# Substitutions in a minibinder against a Myroides HPt domain protein

The target, an HPt domain-containing protein from Myroides: MALHYDLGPILQTYNDDQALVNAGLIVFVEESKDLVKKIKIGINEKNYDDVAESMNILMPSLEFLGMEQAIEEASLIEEWAKEKGKTKAVKETFKIFKERVKRARKEIQKDFSL

The starting minibinder, 79 residues long: MTEEEKKVRKKELIERASEVVDQQEEALVITGTTKYSNQVILARQIILDHKAGKVLLDVEELERFLARLEKTLEKIRAE

Predicted complex (target, then binder):
Amino acid sequence: MALHYDLGPILQTYNDDQALVNAGLIVFVEESKDLVKKIKIGINEKNYDDVAESMNILMPSLEFLGMEQAIEEASLIEEWAKEKGKTKAVKETFKIFKERVKRARKEIQKDFSL
Amino acid sequence: MTEEEKKVRKKELIERASEVVDQQEEALVITGTTKYSNQVILARQIILDHKAGKVLLDVEELERFLARLEKTLEKIRAE
């Protein structure tokens, strides 16, 4: 059982469609680092639209991978962007989110030799 | 199938997949449903990463992917 992601629901839903599962894993591994970087820059620059847009692209991967804690953190960051919050109000949530996404990415890379 | 035939077929399949995802996106707007929104966004990212060489699907895998996209389009339109 992986510590930072859960493929159980997707494997049950897609009847073990390995090609779709592999494609989703690769998308997350290849794209998550840059999307998190864009979100960081957006938070620091108070570019709320860039934060929302980047998270909108990243969220489907988080849901695909069953990353429920990351989904909660992402939702808080999206709400912060909607409310046009202060940078200090979201920095701790983003720090935790970034680390969780990084750990999931590394665990997937190890588990699937990516 | 030769390697050149595979390349042509893969390009054809990914172009068709892109057209189906375009239709899925349009159908989401027309119906107003969010039920399939995440699947559509992920499908778009798979297509983009395949074109960029980051996701490597063979002909059979692309055919199954396209078939799934067509089924999802039917579901969105039924909303």
């Amino acid at each position: 059982m992986a510590l930072h992601y859960d493929l159980g629901p997707i494997l049950q839903t897609y009847n073990d469609d390995q090609a779709l599962v592999n494609a989703g894993l690769i998308v997350f591994v290849e794209e998550s680092k840059d999307l998190v970087k864009k979100i960081k820059i957006g938070i620091n620059e108070k570019n709320y639209d860039d934060v929302a847009e980047s998270m909108n692209i990243l969220m489907p991967s988080l849901e695909f991978l069953g990353m429920e804690q990351a989904i909660e953190e992402a939702s808080l960051i999206e709400e912060w962007a909607k409310e046009k919050g202060k940078t200090k109000a979201v920095k701790e949530t983003f720090k935790i989110f970034k680390e969780r996404v990084k750990r999931a990415r590394k665990e997937i890379q190890k588990d699937f030799s990516l | 199938m030769t390697e050149e035939e595979k390349k042509v077929r893969k390009k054809e399949l990914i172009e068709r997949a892109s057209e189906v995802v375009d239709q899925q996106e349009e159908a989401l707007v027309i119906t107003g449903t969010t039920k399939y929104s995440n699947q559509v966004i992920l499908a778009r990212q798979i297509i983009l990463d395949h074109k960029a060489g980051k996701v490597l699907l063979d002909v059979e895998e692309l055919e199954r992917f396209l078939a799934r996209l067509e089924k999802t389009l039917e579901k969105i339109r039924a909303e």

The site on the target is mostly helical. Tyr14, Ala19, Leu20, Ala23, Ile26, Val27, Ile57, Pro60 and Phe64 offer a largely nonpolar surface, accompanied by the acidic Asp17, Glu30, Glu31 and Glu63. The binder meets it with helix 2, helix 3 and the loop between them.

All structures and binding effects here are predicted, not measured. Each mutant is made from, and compared with, the best design so far, called the parent.

## Ser37Lys

Binder Ser37, on helix 2, has no lasting contact with the target. Is lysine here a good idea or a bad one for binding?

A good idea: predicted affinity rises sharply. Lys37 hydrogen-bonds to target Asn56, and binder Arg64 gains a salt bridge to target Asp17. In this background, the longer side chain probably helps by reaching a partner that serine cannot. This mutant becomes the parent.

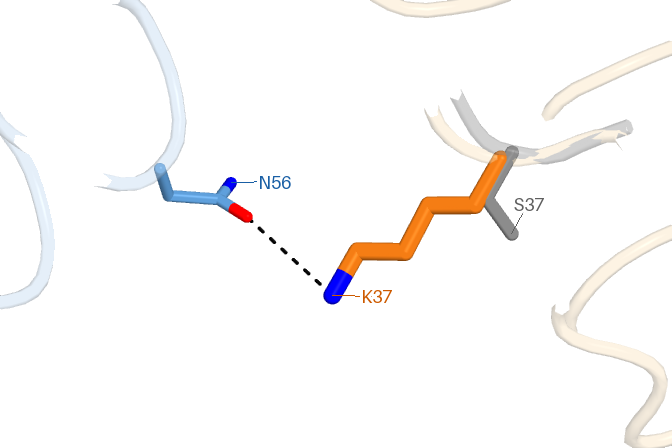
Ser37Lys beside target Asn56, with the old side chain in gray, the new in orange and the target in blue. The close-ups each come from a single predicted structure, whose polar contacts are dashed; the description keeps to bonds found in a majority of the models.

## Lys37Met

Binder Lys37 hydrogen-bonds to target Asn56. Does methionine in its place strengthen binding?

No, modelled binding gets much weaker. Met37 finds no steady partner, plausibly because it has similar length but lacks the amino group that donates the bond. Lysine stays.

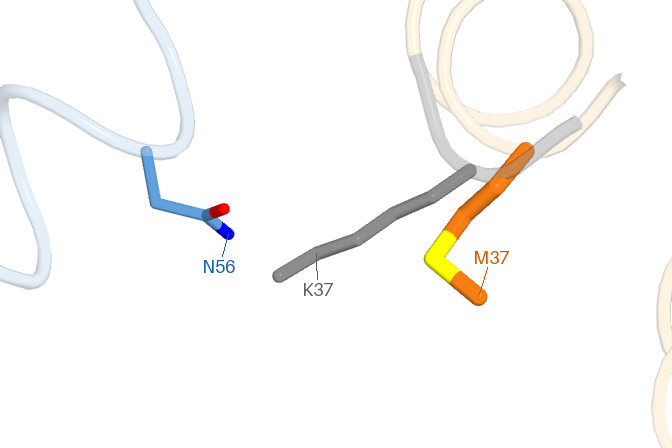
Lys37Met beside target Asn56.

## Ile41Ala + Val55Ile

Binder Ile41, on helix 2, rests on target Pro60, while Val55 in the loop lies against target Ala23 and Ile26. Is this pair of substitutions enhancing, neutral or detrimental?

Strongly detrimental, by prediction. Both new residues keep the same partners, so the contacts alone do not explain it. Alanine may cover Pro60 too thinly, or isoleucine may crowd the loop. Neither is kept.

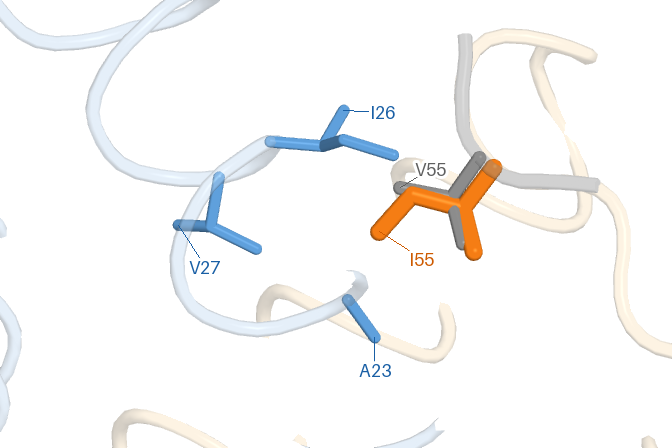
Val55Ile with target Ala23, Ile26 and Val27.

## Leu57Arg

Leu57, in the binder's loop, only grazes target Ala19. Does arginine improve or worsen binding?

It greatly worsens predicted binding. The mutant cannot be placed reliably on the target, so its contacts are unknown. A charged group may be costly so near a nonpolar surface. Leucine stays.

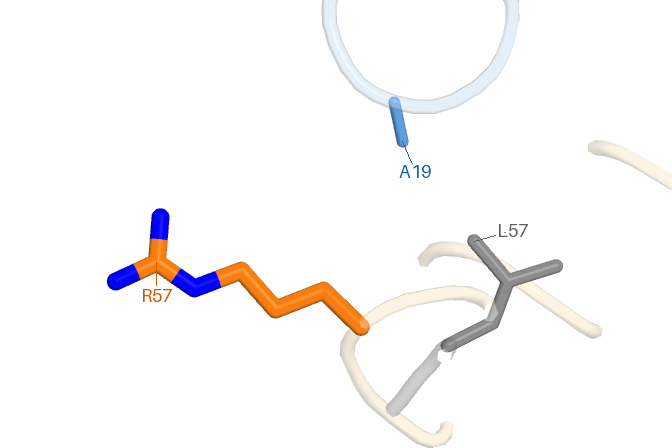
Leu57Arg near target Ala19, with the mutant overlaid on the parent's pose.

## Arg68Ile

Binder Arg68, on helix 3, leans on target Tyr14 and forms a salt bridge with target Asp17. Does isoleucine give a stronger binder, a weaker one or no change?

A stronger binder is predicted. Ile68 keeps the Tyr14 contact without the salt bridge. Meanwhile binder Asn38 and Gln39 settle against target Phe64, and Gln39 also meets target Thr13. Replacing arginine may let helix 2 sit more snugly. This mutant becomes the parent.

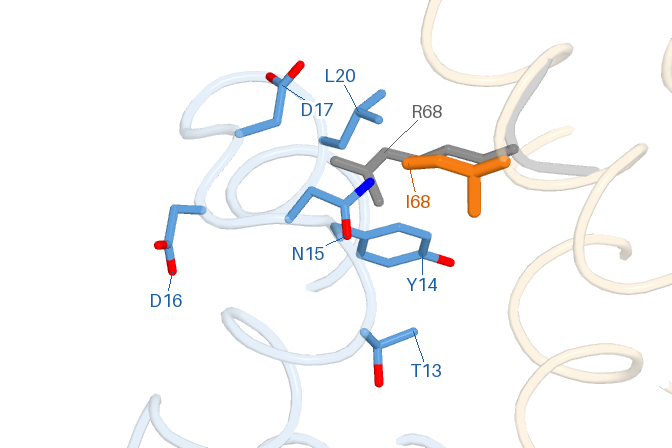
Arg68Ile with target Thr13, Tyr14, Asp17 and Leu20.

## Asn38Ser + Lys71Asp

Binder Asn38, on helix 2, touches target Pro60 and Phe64; Lys71, on helix 3, has no regular partner on the target. Is the double mutant a worse binder than the parent?

No, it is expected to bind better. Ser38 keeps both contacts and hydrogen-bonds to target Glu63, as Asn38 does in the starting design but not in the parent. Asp71 makes no steady contact. The restored bond is a plausible cause, though the two effects cannot be separated. Both substitutions pass into the new parent.

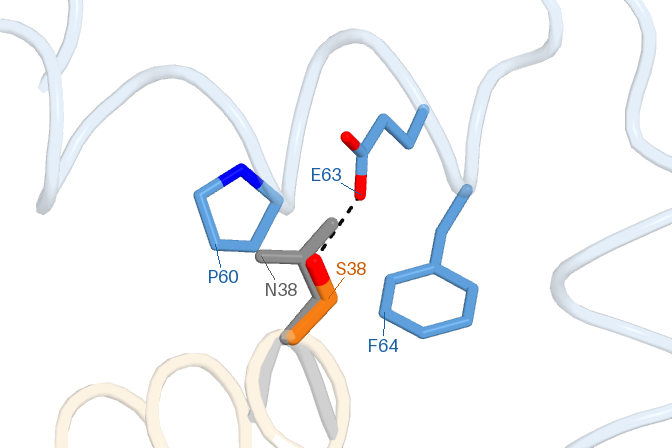
Asn38Ser with target Pro60, Glu63 and Phe64.

## Gln45Asn

Binder Gln45, on helix 2, sits against target Val27 and Ile57. Is shortening it to asparagine a good idea or a bad one?

Neither, really: computed binding holds steady. Asn45 still touches Val27 and hydrogen-bonds to the backbone of target Ile57, while binder Leu42 loses touch with Val27. Gain and loss may cancel. Glutamine stays.

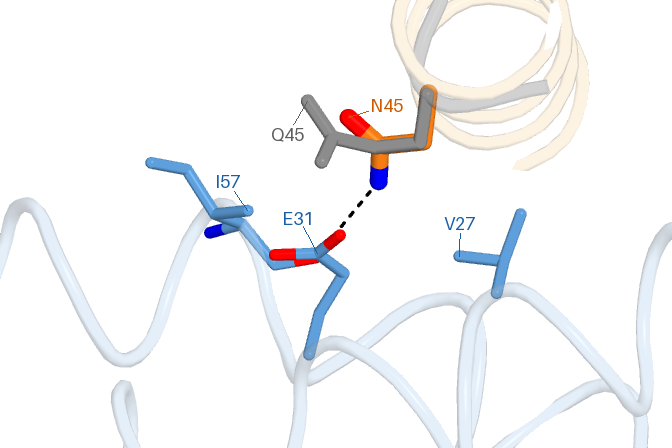
Gln45Asn with target Val27, Glu31 and Ile57.

## Lys37Ala

In the current parent, binder Lys37 only brushes target Asn56. Does trimming it to alanine strengthen binding?

No, predicted binding stays about the same. Ala37 has no lasting target contact. The lysine's hydrogen bond has already faded in this parent, so there is probably little to lose: a residue's value can depend on the rest of the design. Lysine is retained.

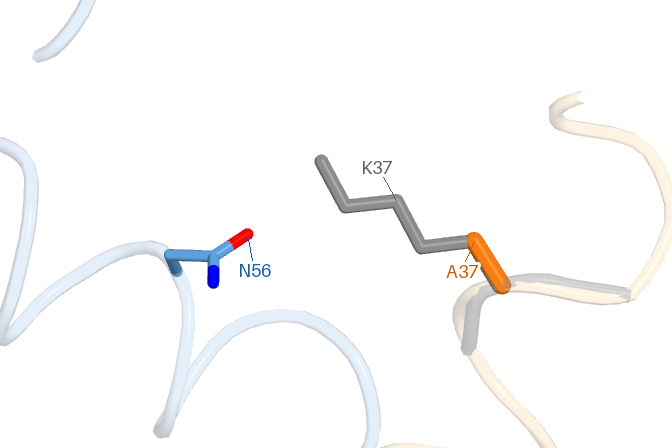
Lys37Ala beside target Asn56.

## Ser38His

Binder Ser38 touches target Pro60 and Phe64 and hydrogen-bonds to target Glu63. Would you class histidine as enhancing, neutral or detrimental?

Neutral, as modelled. His38 preserves these interactions and adds packing against target Met59 and Glu63. With the bond to Glu63 already made, extra bulk seems to add little. Serine stays.

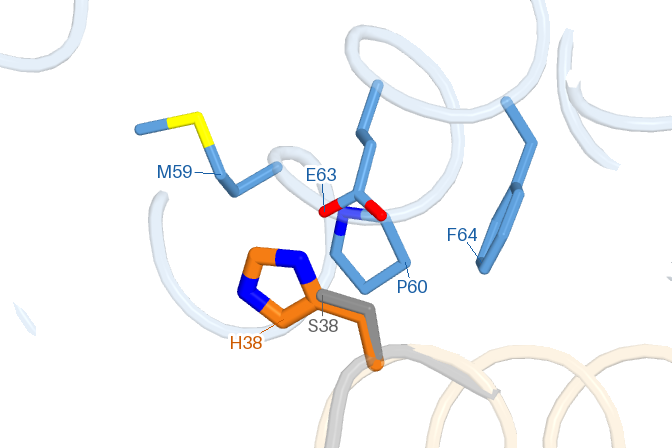
Ser38His with target Met59, Pro60, Glu63 and Phe64.

## Ile68Lys

Binder Ile68 rests against target Tyr14. Can you tell whether lysine improves or worsens binding?

Neither; the prediction looks neutral. Lys68 still lies on Tyr14 and hydrogen-bonds to the backbone of target Thr13, while binder Leu57 loses contact with target Leu20. Lysine's hydrocarbon stem probably stands in for isoleucine, and positive charge itself appears acceptable here. Isoleucine stays.

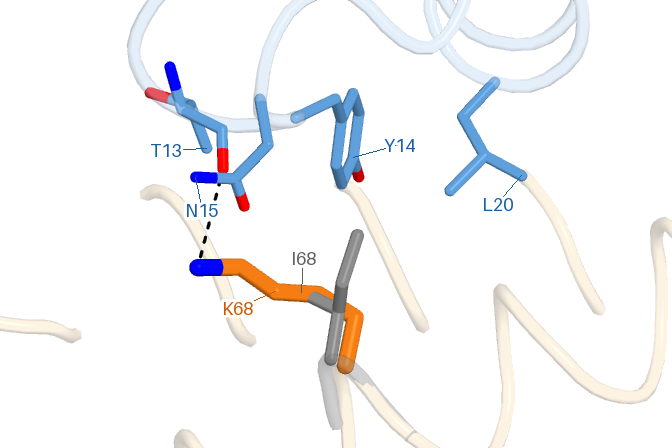
Ile68Lys with target Thr13, Tyr14, Asn15 and Leu20.

## Ile41His + Ala43Leu

On the binder's helix 2, Ile41 covers target Pro60 and Ala43 just reaches target Tyr14. Where does this mutant belong: stronger, weaker or unchanged?

Much weaker, by prediction. His41 remains on Pro60, Leu43 grazes target Leu20, and binder Ile68 also gains contact with Leu20. However, binder Ser38 and Gln39 come away from target Phe64, and Gln39 from target Thr13. The polar ring, the larger leucine or both may unseat helix 2. The parent stands.

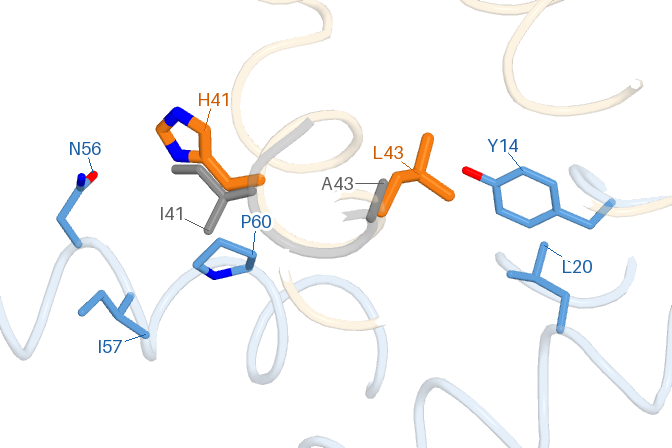
Ile41His + Ala43Leu with target Tyr14, Leu20, Asn56, Ile57 and Pro60.

## Ile68Pro

Binder Ile68 meets target Tyr14 from within helix 3. Does proline make a worse binder than the parent?

Yes, it is expected to bind far worse. Pro68 has no steady target contact, and binder Ser38 and Gln39 again lose their packing in the target's Thr13 and Phe64 region. Proline lacks the backbone NH that a helix uses for hydrogen bonding, so it probably distorts helix 3. Isoleucine stays.

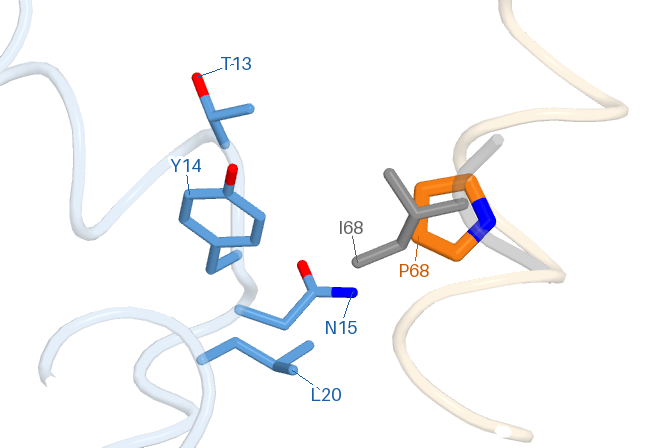
Ile68Pro with target Thr13, Tyr14, Asn15 and Leu20.

## Asp49His

Binder Asp49, on helix 2, touches target Val27 and Glu31, bringing two negative charges close together. Is histidine a good idea or a bad one?

Neither: modelled binding is about level. His49 contacts target Val27, Glu30 and Glu31, and both it and binder Gln45 hydrogen-bond to Glu31. Binder Lys54 shifts its salt bridge from Glu31 to Glu30. Water may already soften the repulsion and compete with the new bonds. Aspartate stays.

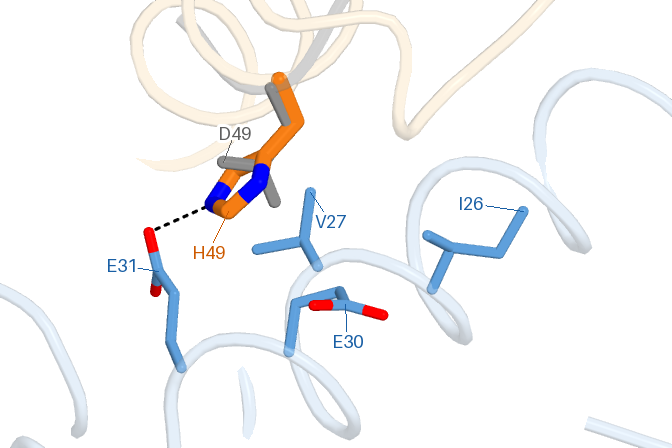
Asp49His with target Ile26, Val27, Glu30 and Glu31.

## Leu57Phe + Ile68Leu

Binder Leu57 now lies against target Ala19 and Leu20, and binder Ile68 against target Tyr14. Do phenylalanine and leucine strengthen binding?

No, computed binding stays about the same. Phe57 keeps both partners and extends to target Ala23, while Leu68 stays on Tyr14. Both positions seem to accept another hydrophobic shape, although opposing effects could be cancelling. Neither substitution is kept.

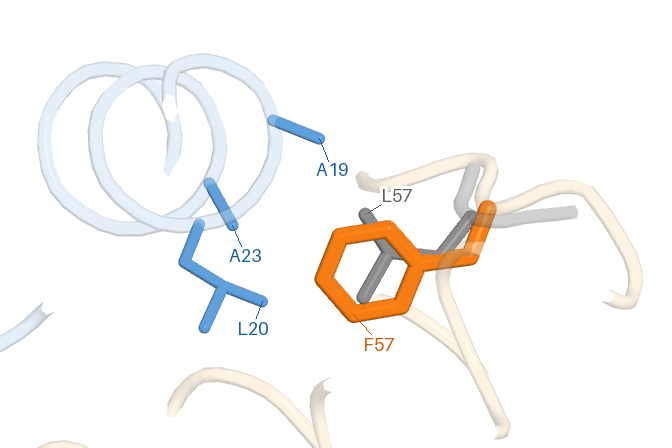
Leu57Phe with target Ala19, Leu20 and Ala23.

## Ser38Arg + Asp49Trp

Binder Ser38 bonds to target Glu63 beside Pro60 and Phe64, and binder Asp49 touches target Val27 and Glu31. Is enlarging both enhancing, neutral or detrimental?

Neutral, in the prediction. Arg38 forms a salt bridge with Glu63 and reaches target Met59. Trp49 reaches target Glu30 and, like binder Gln45, hydrogen-bonds to Glu31. Against that, binder Leu42 leaves Val27 and binder Lys54 loses its salt bridge to Glu31, which may offset the gains. The parent stands.

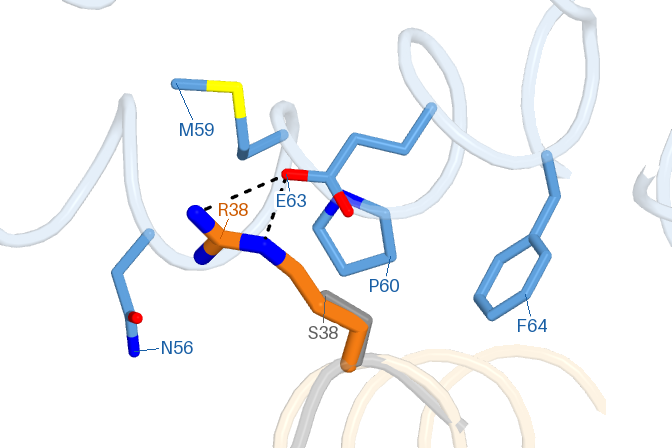
Ser38Arg with target Asn56, Met59, Pro60, Glu63 and Phe64.

## Lys54Val

Lys54, in the binder's loop, lies along target Glu30 and forms a salt bridge with target Glu31. Does valine improve or worsen binding?

Neither; the computed effect is neutral. Val54 still touches Glu30 but cannot form the salt bridge, suggesting that this charge pair contributes little. Lysine stays.

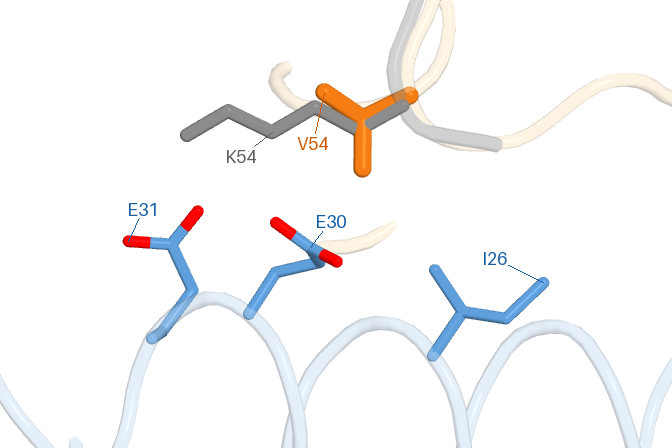
Lys54Val with target Ile26, Glu30 and Glu31.

## Gln39Phe + Glu61Gly

Binder Gln39, on helix 2, touches target Thr13 and Phe64; Glu61, on helix 3, touches target Ala19. Is this mutant stronger, weaker or unchanged?

It is predicted to be far weaker. Its placement is too uncertain for contacts to be read. Phenylalanine may not fit the glutamine's space, or glycine may loosen helix 3, and neither can be singled out. The parent stands.

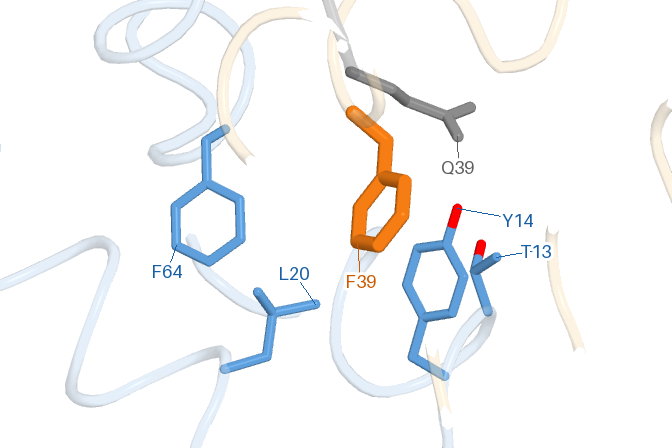
Gln39Phe with target Thr13, Tyr14, Leu20 and Phe64.

## Lys54Gln

Binder Lys54 contacts target Glu30 and pairs its charge with target Glu31. Does uncharged glutamine make a worse binder than the parent?

No, it is expected to bind about as well. Like valine, Gln54 retains the Glu30 contact without the salt bridge, which again appears dispensable. Lysine stays.

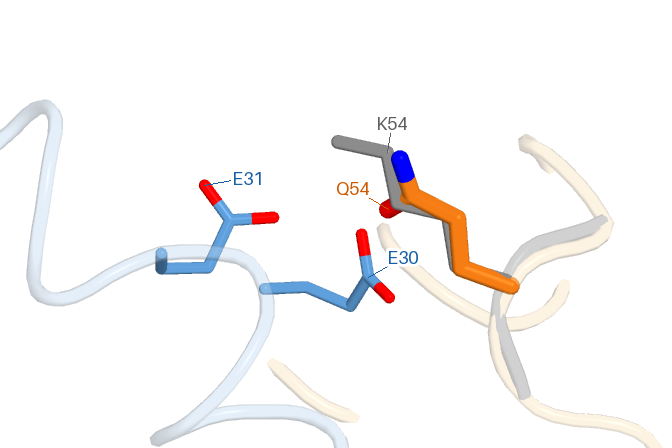
Lys54Gln with target Glu30 and Glu31.

## Ser37Lys + Asn38Ser + Arg68Ile + Lys71Asp

The best design of the series carries these four substitutions. It is predicted to bind far better than the start, and its interface is modelled with confidence.

Its sequence: MTEEEKKVRKKELIERASEVVDQQEEALVITGTTKYKSQVILARQIILDHKAGKVLLDVEELERFLAILEDTLEKIRAE

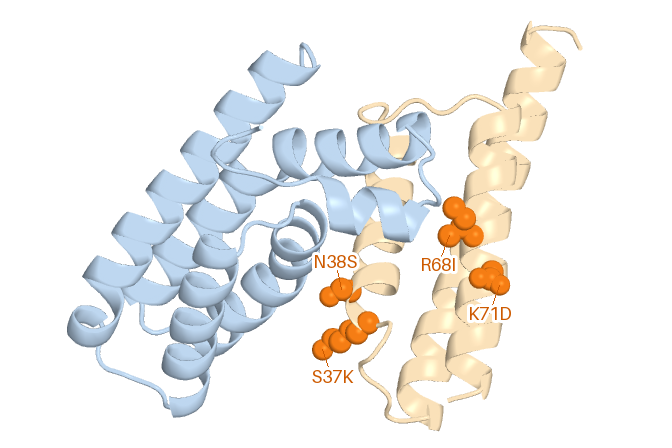
The final complex, with the target in pale blue, the binder in pale orange and side chains that differ from the start as orange spheres.

## What this target wants from a binder

The predictions favor a hydrophobic center on the binder's helix 2: Ile41 on target Pro60, Leu42 on target Tyr14, Val27 and Phe64, and Ile46 on target Tyr14, Ala23 and Val27. The case for Leu42 and Ile46 rests on contacts alone. Binder Val55, Leu57 and Phe65 extend this nonpolar cover over target Ala19, Leu20, Ala23 and Ile26.

Around that center, they favor a side chain at binder position 38 that can bond to target Glu63, with Gln39 seated on target Thr13 and Phe64. Binder position 68 suits a helix-compatible side chain lying on target Tyr14, with isoleucine preferred to arginine. Lysine at position 37 seems useful where it reaches target Asn56, though alanine does as well in the final background. Binder positions 45, 49 and 54 tolerate the substitutions tried, and extra bonds to target Glu30 and Glu31 bring no predicted gain.

The predictions argue against proline at binder position 68, arginine at 57 and, in the background tested, methionine at 37. They also disfavor Ile41Ala + Val55Ile, Ile41His + Ala43Leu and Gln39Phe + Glu61Gly, without showing which member of each pair is responsible.